# Designing a minibinder against an Emticicia cyclophilin-like protein

The target is a cyclophilin-like domain-containing protein from Emticicia.

Target sequence: MNHHTQQVKVKSGEQIWVLNLNDCPASRGLMAFLPLSLRLTDLFGVQKYARLPEALTESGICMQKAEIGQVAYWAPGPGIVIFYRQYQLMPDSGFYLLGKIDSGANMLNIGQHNELRMEIS

Starting binder: SEERRRRENRVARELKAILKRARRILRRMAREGASDQELVRFALEIAYIGIELASQIRKEEDEGTPAYIIFNFDNALSALQKTFNEIREAAEQ

In silico complex, binder last:
Amino acid sequence: MNHHTQQVKVKSGEQIWVLNLNDCPASRGLMAFLPLSLRLTDLFGVQKYARLPEALTESGICMQKAEIGQVAYWAPGPGIVIFYRQYQLMPDSGFYLLGKIDSGANMLNIGQHNELRMEIS
Amino acid sequence: SEERRRRENRVARELKAILKRARRILRRMAREGASDQELVRFALEIAYIGIELASQIRKEEDEGTPAYIIFNFDNALSALQKTFNEIREAAEQ
């Protein structure tokens, strides 16, 4: 049955997170790039940005606010954004929700990482 | 063409200059008492604009030039991030 969210293992060094992707065209497009290595740009202690190799279909929920751990698609990058602290601003072009990382106490660790490897679990 | 490459190189220099000017503005905002939220908001607005412009330039330059533009933008954004961190650290003293 093909109704479940997809889980993506997200790794950096010894740290491992699990990203739960929503079922939408953008998330399925991201899955098609996996495995994927991303260089993270830290944006002022509140979110990480990584450029994608290709654009995704703009689909899914256009976010009005972000919760810690959420991962969004940003078409003008094209890229993804990972929110790990509160201070958040939505660009006019919008962020489209892709999924959420299982957060727990270790979500704050993502701020110390400059690279991620994403692969299907 | 050569004229297109010249215009695109000028745009890359202007983007770098905008990011450098943003660093000075951040410092001024901090001196004038801007809150952490105001500083983050300004910095994010500049970063979003800069990333979008750099991406447009990359899409338009498939040959030889994108690496130069990406390098200059990445360095300028890192410098903006460093300035932001310095301001934040000073406020905590």

All structures and binding outcomes here are computational estimates, and none has been measured.

## Helices 2 and 3 against the target

Problem: What does E52T, in the binder's helix 2, do to predicted affinity?

Solution: It stays about level, and the starting design is kept. The shorter, neutral threonine rests against target P76 as glutamate did, so this contact seems not to need a charge. Elsewhere, binder D74 loses its salt bridge to target R39.

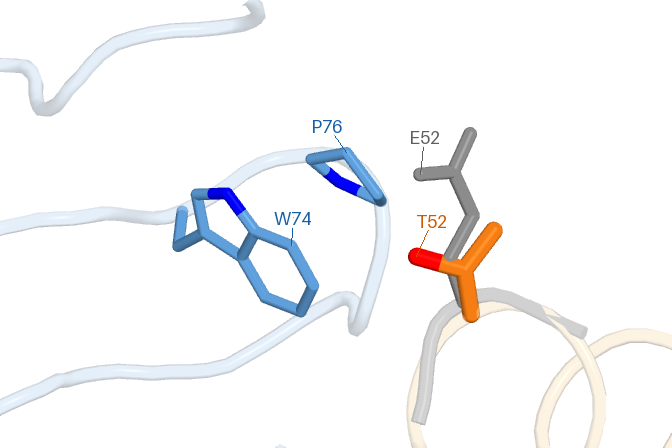
E52T near target W74 and P76, with the old side chain gray, the new one orange and target residues blue. Dashes in these pictures mark polar contacts in a single prediction; the discussion ignores those that don't recur across predictions.

Problem: How does the binder fare with A43T+L77K, in helices 2 and 3 respectively?

Solution: Predicted affinity falls sharply. Binder A43 sat against target F44, while L77 grazed target T41, L43 and F44. The new design cannot be placed reliably. A branched threonine or a charged lysine may suit this largely nonpolar patch poorly, but their effects cannot be separated.

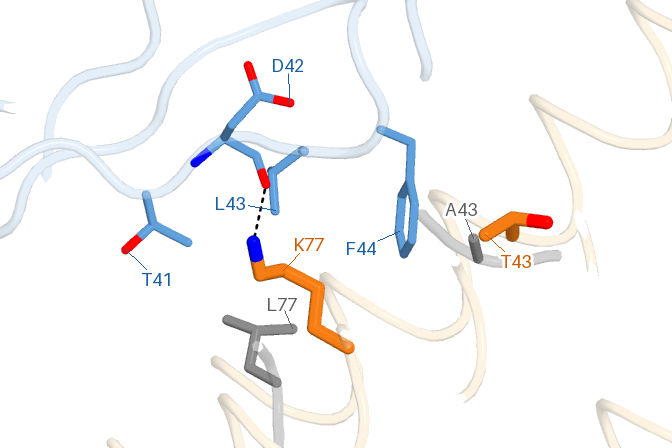
A43T+L77K with target T41, D42, L43 and F44.

Problem: Q37L puts a nonpolar side chain early in binder helix 2. What follows?

Solution: The design is comparable by the score and is not adopted. Leucine packs against target Y87, which glutamine only brushed. Binder Y48 and I51 also gain packing, but this may be offset as binder E52 nears the like-charged target D92 and the salt bridge to target R39 disappears.

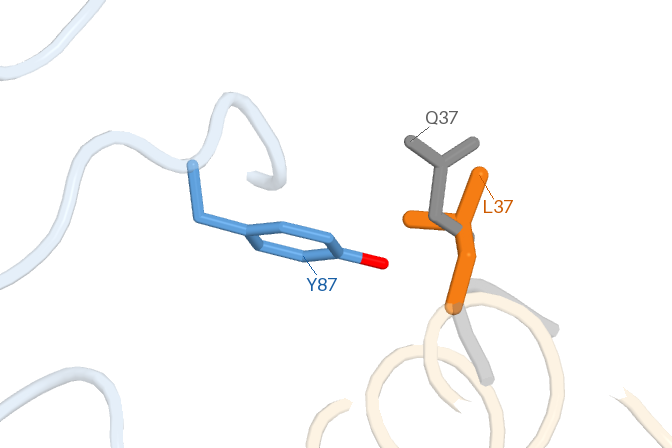
Q37L beside target Y87.

## Around target F44 and W74

Problem: What happens with I51Y+F84G, which adds a ring to binder helix 2 and removes one from helix 3?

Solution: The modelled interface deteriorates greatly. Binder I51 lay against target Y49 and W74, and F84 against target F44; now no dependable pose emerges. Tyrosine may be too bulky, while glycine gives up aromatic packing and tends to destabilize helices. Either could be responsible.

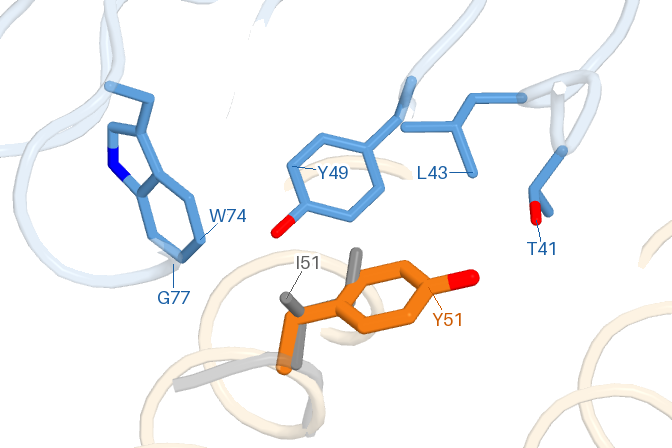
I51Y among target T41, L43, Y49, W74 and G77.

Problem: How does A47E+R88K, in binder helices 2 and 3, compare with the start?

Solution: It is far inferior by the score. Binder A47 packed against target F44, which R88 scarcely reached, and the new binding geometry is uncertain. An acid beside a hydrophobic ring is a likelier cause than the conservative lysine, though neither is tested alone.

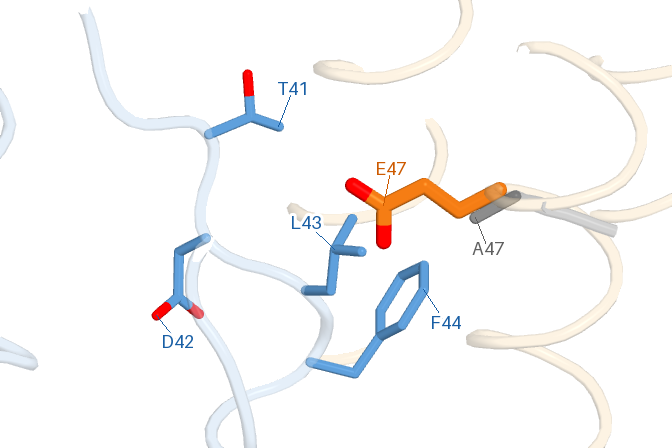
A47E laid onto the earlier design's pose, with target T41, D42, L43 and F44.

Problem: Y48E trades a ring for an acid in binder helix 2. How does predicted affinity respond?

Solution: It falls. Tyrosine hydrogen-bonded to target Q47 and packed against W74 and F95. Glutamate instead bonds to target W74 and S93 and touches W74 and P76. The binder shifts, gaining contacts at Q37 and E38 while its L44 leaves target L43 and Q47. The new interactions apparently do not make up for the ring.

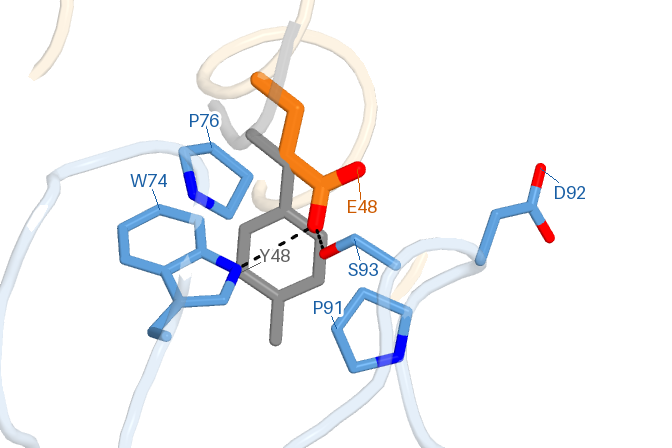
Y48E with the old binder laid onto the new pose, near target W74, P76 and S93.

Problem: What comes of A47D+I70L, in binder helices 2 and 3?

Solution: Predicted affinity falls steeply. Binder A47 contacted target F44 and I70 skimmed target R51, but this design has no trustworthy placement. As with A47E, charge beside target F44 is a plausible cause, although the accompanying change again prevents certainty.

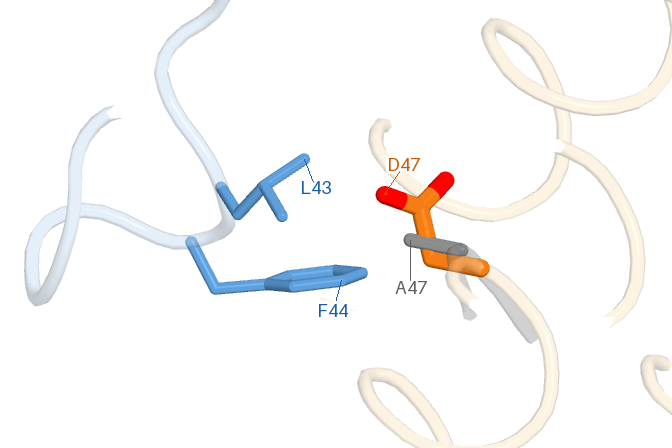
A47D beside target L43 and F44.

Problem: I51V shortens a side chain in binder helix 2 by one carbon. What is the effect?

Solution: The modelled interface improves, and this becomes the best design so far, on which the next changes are made. Valine keeps contact with target W74 and exchanges Y49 for P76. Binder Y48 gains packing against target M90, E52 bonds to the backbone of target S93, and the backbone of binder R41 bonds to target Y87. Some contacts go, including the salt bridge to target R39, but the smaller side chain may let the helix settle more favorably.

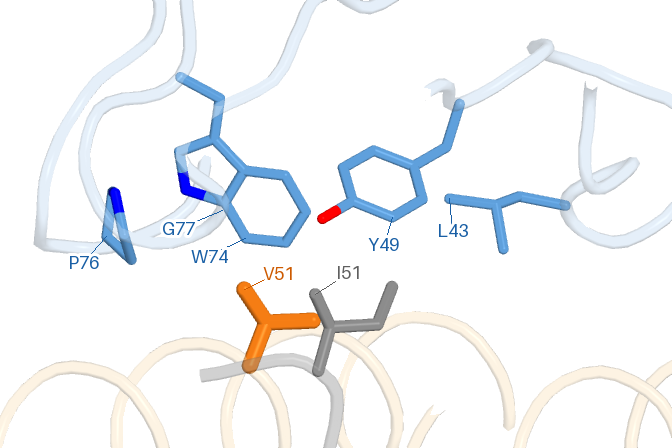
I51V among target L43, Y49, W74, P76 and G77.

## Polar contacts near target D42 and R51

Problem: Where does E45K+D74W, replacing acids in binder helices 2 and 3, leave the design?

Solution: Predicted affinity holds roughly steady, and neither change is kept. Lysine, like glutamate, hardly reaches target L89. Binder D74, which pairs with target R51 in the best design so far, becomes a tryptophan lying against target T41. That packing may compensate for the salt bridge and other lost contacts.

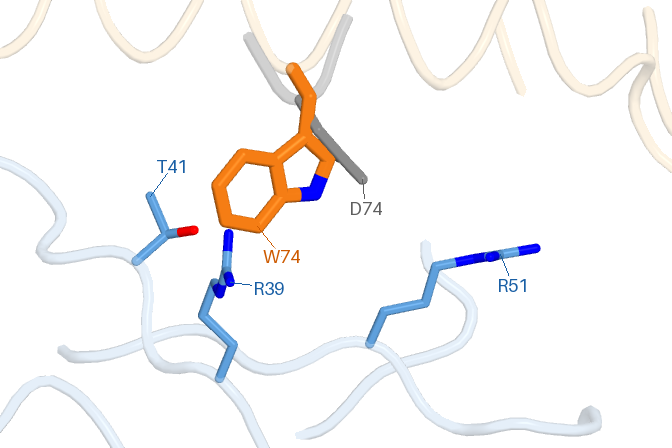
D74W with target R39, T41 and R51.

Problem: Q81N shortens an amide side chain in binder helix 3. Does it matter?

Solution: The modelled interface is about as good, so glutamine stays. Both residues pack against target D42 and F44 and hydrogen-bond to them, asparagine reaching the backbone of each. The preserved contacts probably explain the tie.

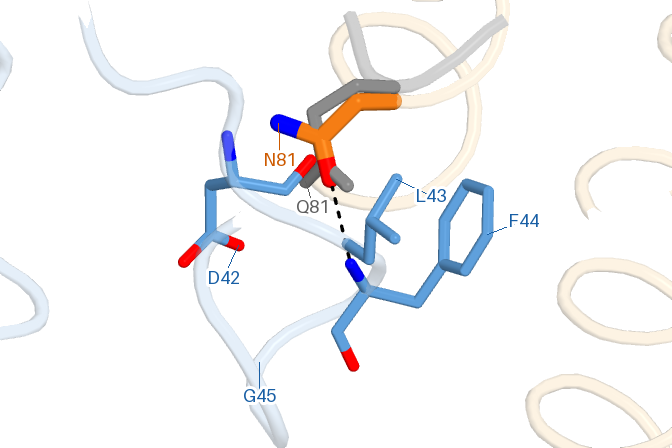
Q81N beside target D42, L43, F44 and G45.

## The hydrophobic center and its rim

Problem: What does Y48W+L80M, in binder helices 2 and 3, do?

Solution: It causes a large fall in predicted affinity. Tryptophan retains packing against target W74, L89, M90, P91 and F95, but lacks tyrosine's hydrogen bonds to target Q47 and the L89 backbone. Binder E52 also lets go of target S93. Since methionine contacts target F44 as leucine did, the missing tyrosine hydroxyl is the leading suspect, though unproven.

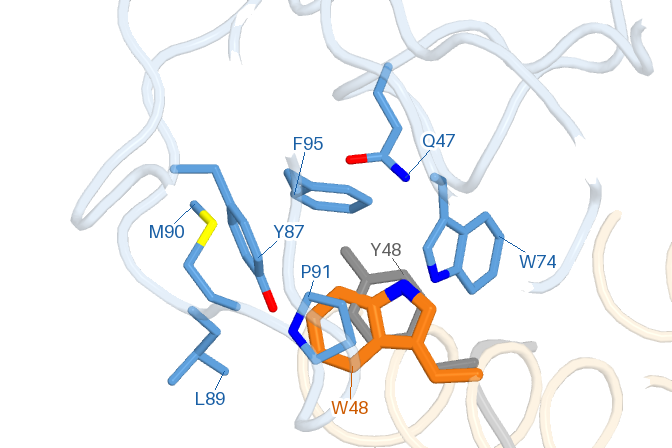
Y48W among target Q47, W74, L89, M90, P91 and F95.

Problem: L77R introduces a positive charge into binder helix 3. How does this design rank?

Solution: By the score it is far inferior. Arginine keeps leucine's contacts with target T41 and L43 and adds a bond to the target D42 backbone. Yet binder V40 and R41 lose interactions with target Y87, and A47 loses target F44. Accommodating the long, charged side chain may disturb the neighboring helix.

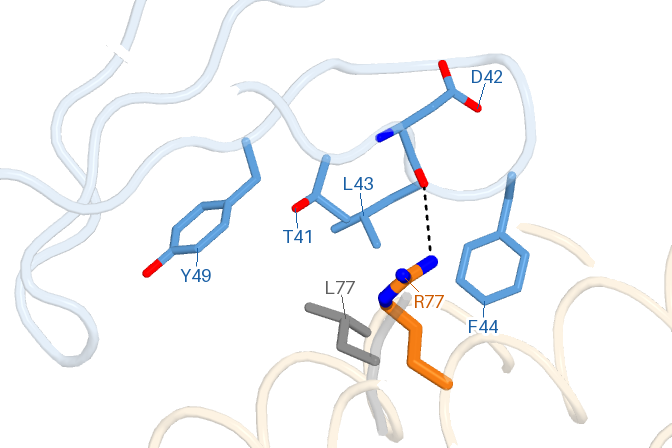
L77R with target T41, D42, L43, F44 and Y49.

Problem: What is the result of A47L+E52Q, both in binder helix 2?

Solution: The modelled interface deteriorates. Leucine reaches target L43 as well as F44, but binder L44 loses its own contact with target L43, suggesting crowding. Glutamine only grazes target P76 and S93, forfeiting glutamate's hydrogen bonds to the serine. Either change could carry the cost.

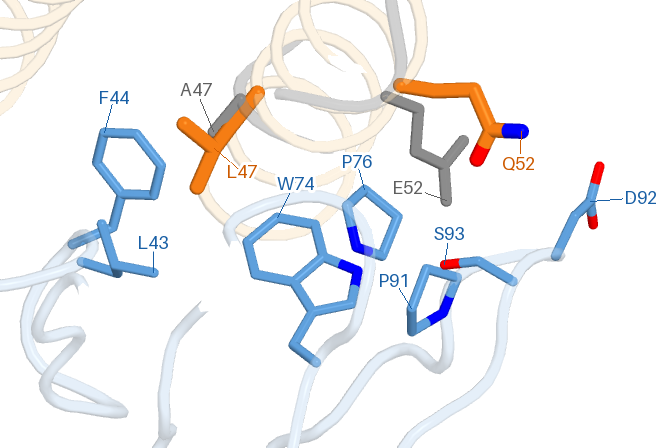
A47L+E52Q with target L43, F44, P76 and S93.

Problem: V40H places a polar ring in binder helix 2. Which way, if any, does predicted affinity move?

Solution: It falls. Histidine preserves valine's packing against target V46 and Y87, and adds packing and a backbone hydrogen bond at target F44. Meanwhile binder L44 loses target L43 and I70 loses target R51, so the local gain may come at the expense of the wider fit.

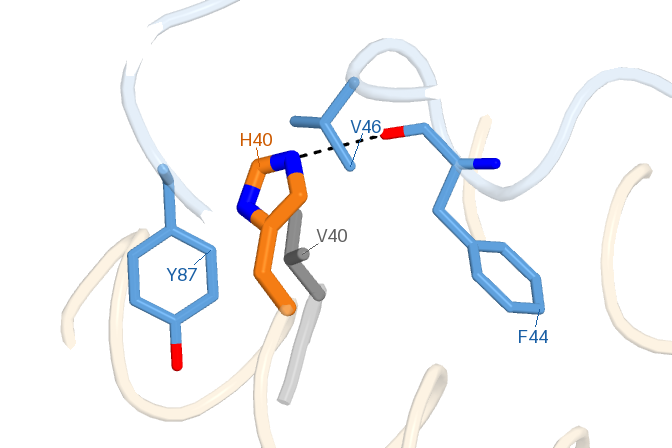
V40H near target F44, V46 and Y87.

Problem: How does the larger ring of F84W fare in binder helix 3?

Solution: The score is much the same, and phenylalanine is retained. Both rings lie against target F44. Tryptophan adds a hydrogen bond to that residue's backbone without evident benefit.

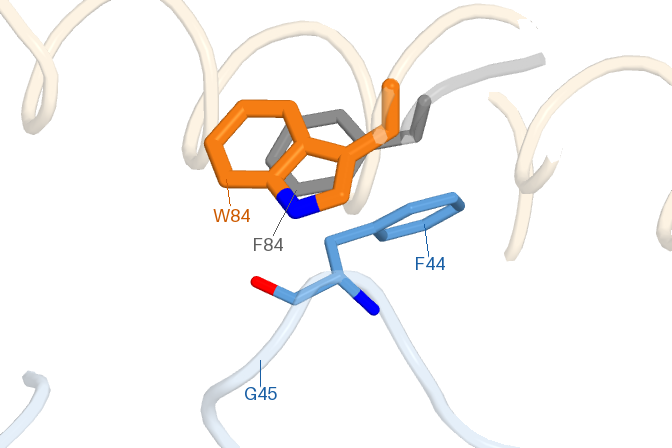
F84W beside target F44 and G45.

Problem: E52G+F84L shrinks side chains in binder helices 2 and 3. What happens?

Solution: Predicted affinity falls. Glycine loses the hydrogen bonds to target S93 and most contact with P76, and may loosen the helix. Leucine still meets target F44, and binder V40 and R88 gain contacts there. This points toward glycine as the cause without isolating it.

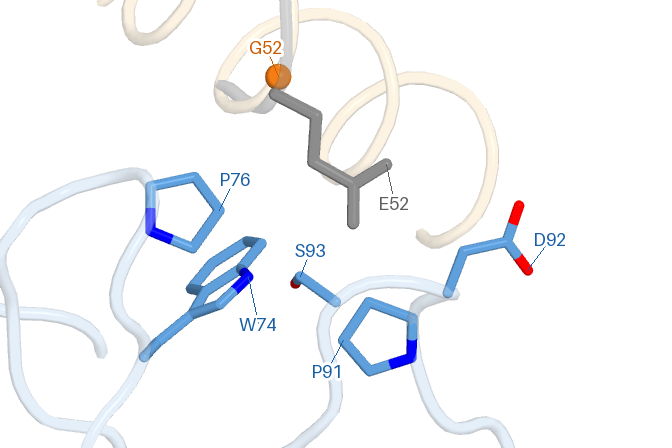
E52G near target W74, P76, P91, D92 and S93.

Problem: What about E61A+Q81V, in a binder loop and helix 3 respectively?

Solution: Predicted affinity rises, and both changes are kept. Binder position 61 has no persistent target contact before or after. Valine gives up glutamine's hydrogen bonds to target D42 and F44 but still packs against F44. A compact nonpolar group may suit that ring, yet the contacts do not clearly explain the gain, and neither change can be credited alone.

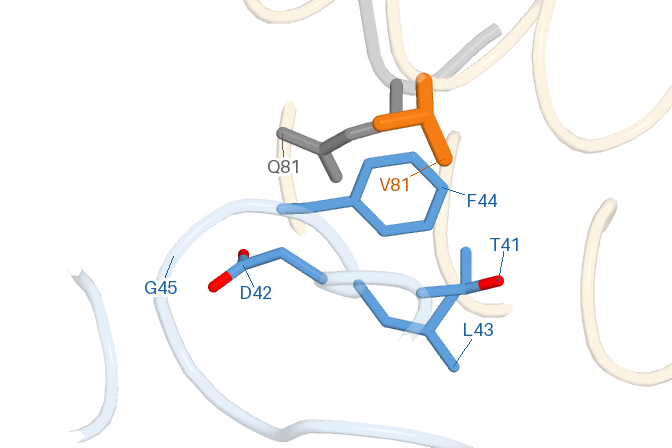
Q81V with target T41, D42, L43, F44 and G45.

## The whole interface

The best design overall carries I51V+E61A+Q81V and is superior to the start by the score.

Final binder: SEERRRRENRVARELKAILKRARRILRRMAREGASDQELVRFALEIAYIGVELASQIRKEADEGTPAYIIFNFDNALSALVKTFNEIREAAEQ

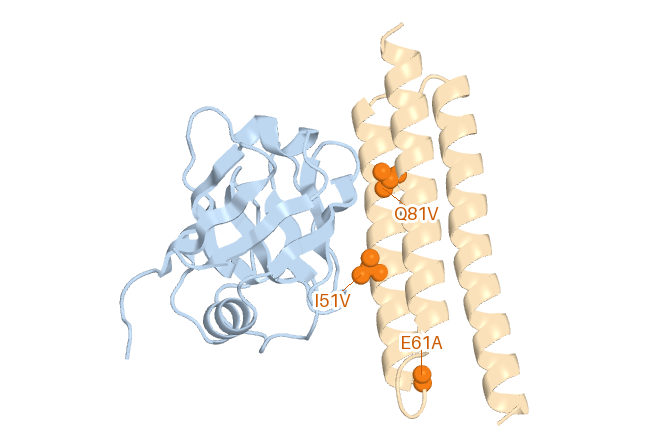
The final complex, with the target pale blue, the binder pale orange and the side chains of I51V+E61A+Q81V as orange spheres.

The predictions favor a binder that surrounds target F44 with nonpolar side chains: small A43 and A47, together with L44, L80, V81 and F84, where tryptophan is also tolerated. Around target W74, they favor a compact valine at binder position 51 and a tyrosine at 48 that both packs and hydrogen-bonds. Binder E52 appears useful for bonding to target S93 once V51 is present, although threonine does equally well in the starting design. Binder V40 is preferred to histidine, and L77 to arginine.

The predictions discourage an acid at binder position 48 and positive charge at 77. With less certainty, because the changes come in pairs, they also discourage charge or bulk at 47, tryptophan at 48, tyrosine at 51 and glycine in the contacting helices. An extra hydrogen bond is no guarantee of higher predicted affinity, especially when packing elsewhere is lost.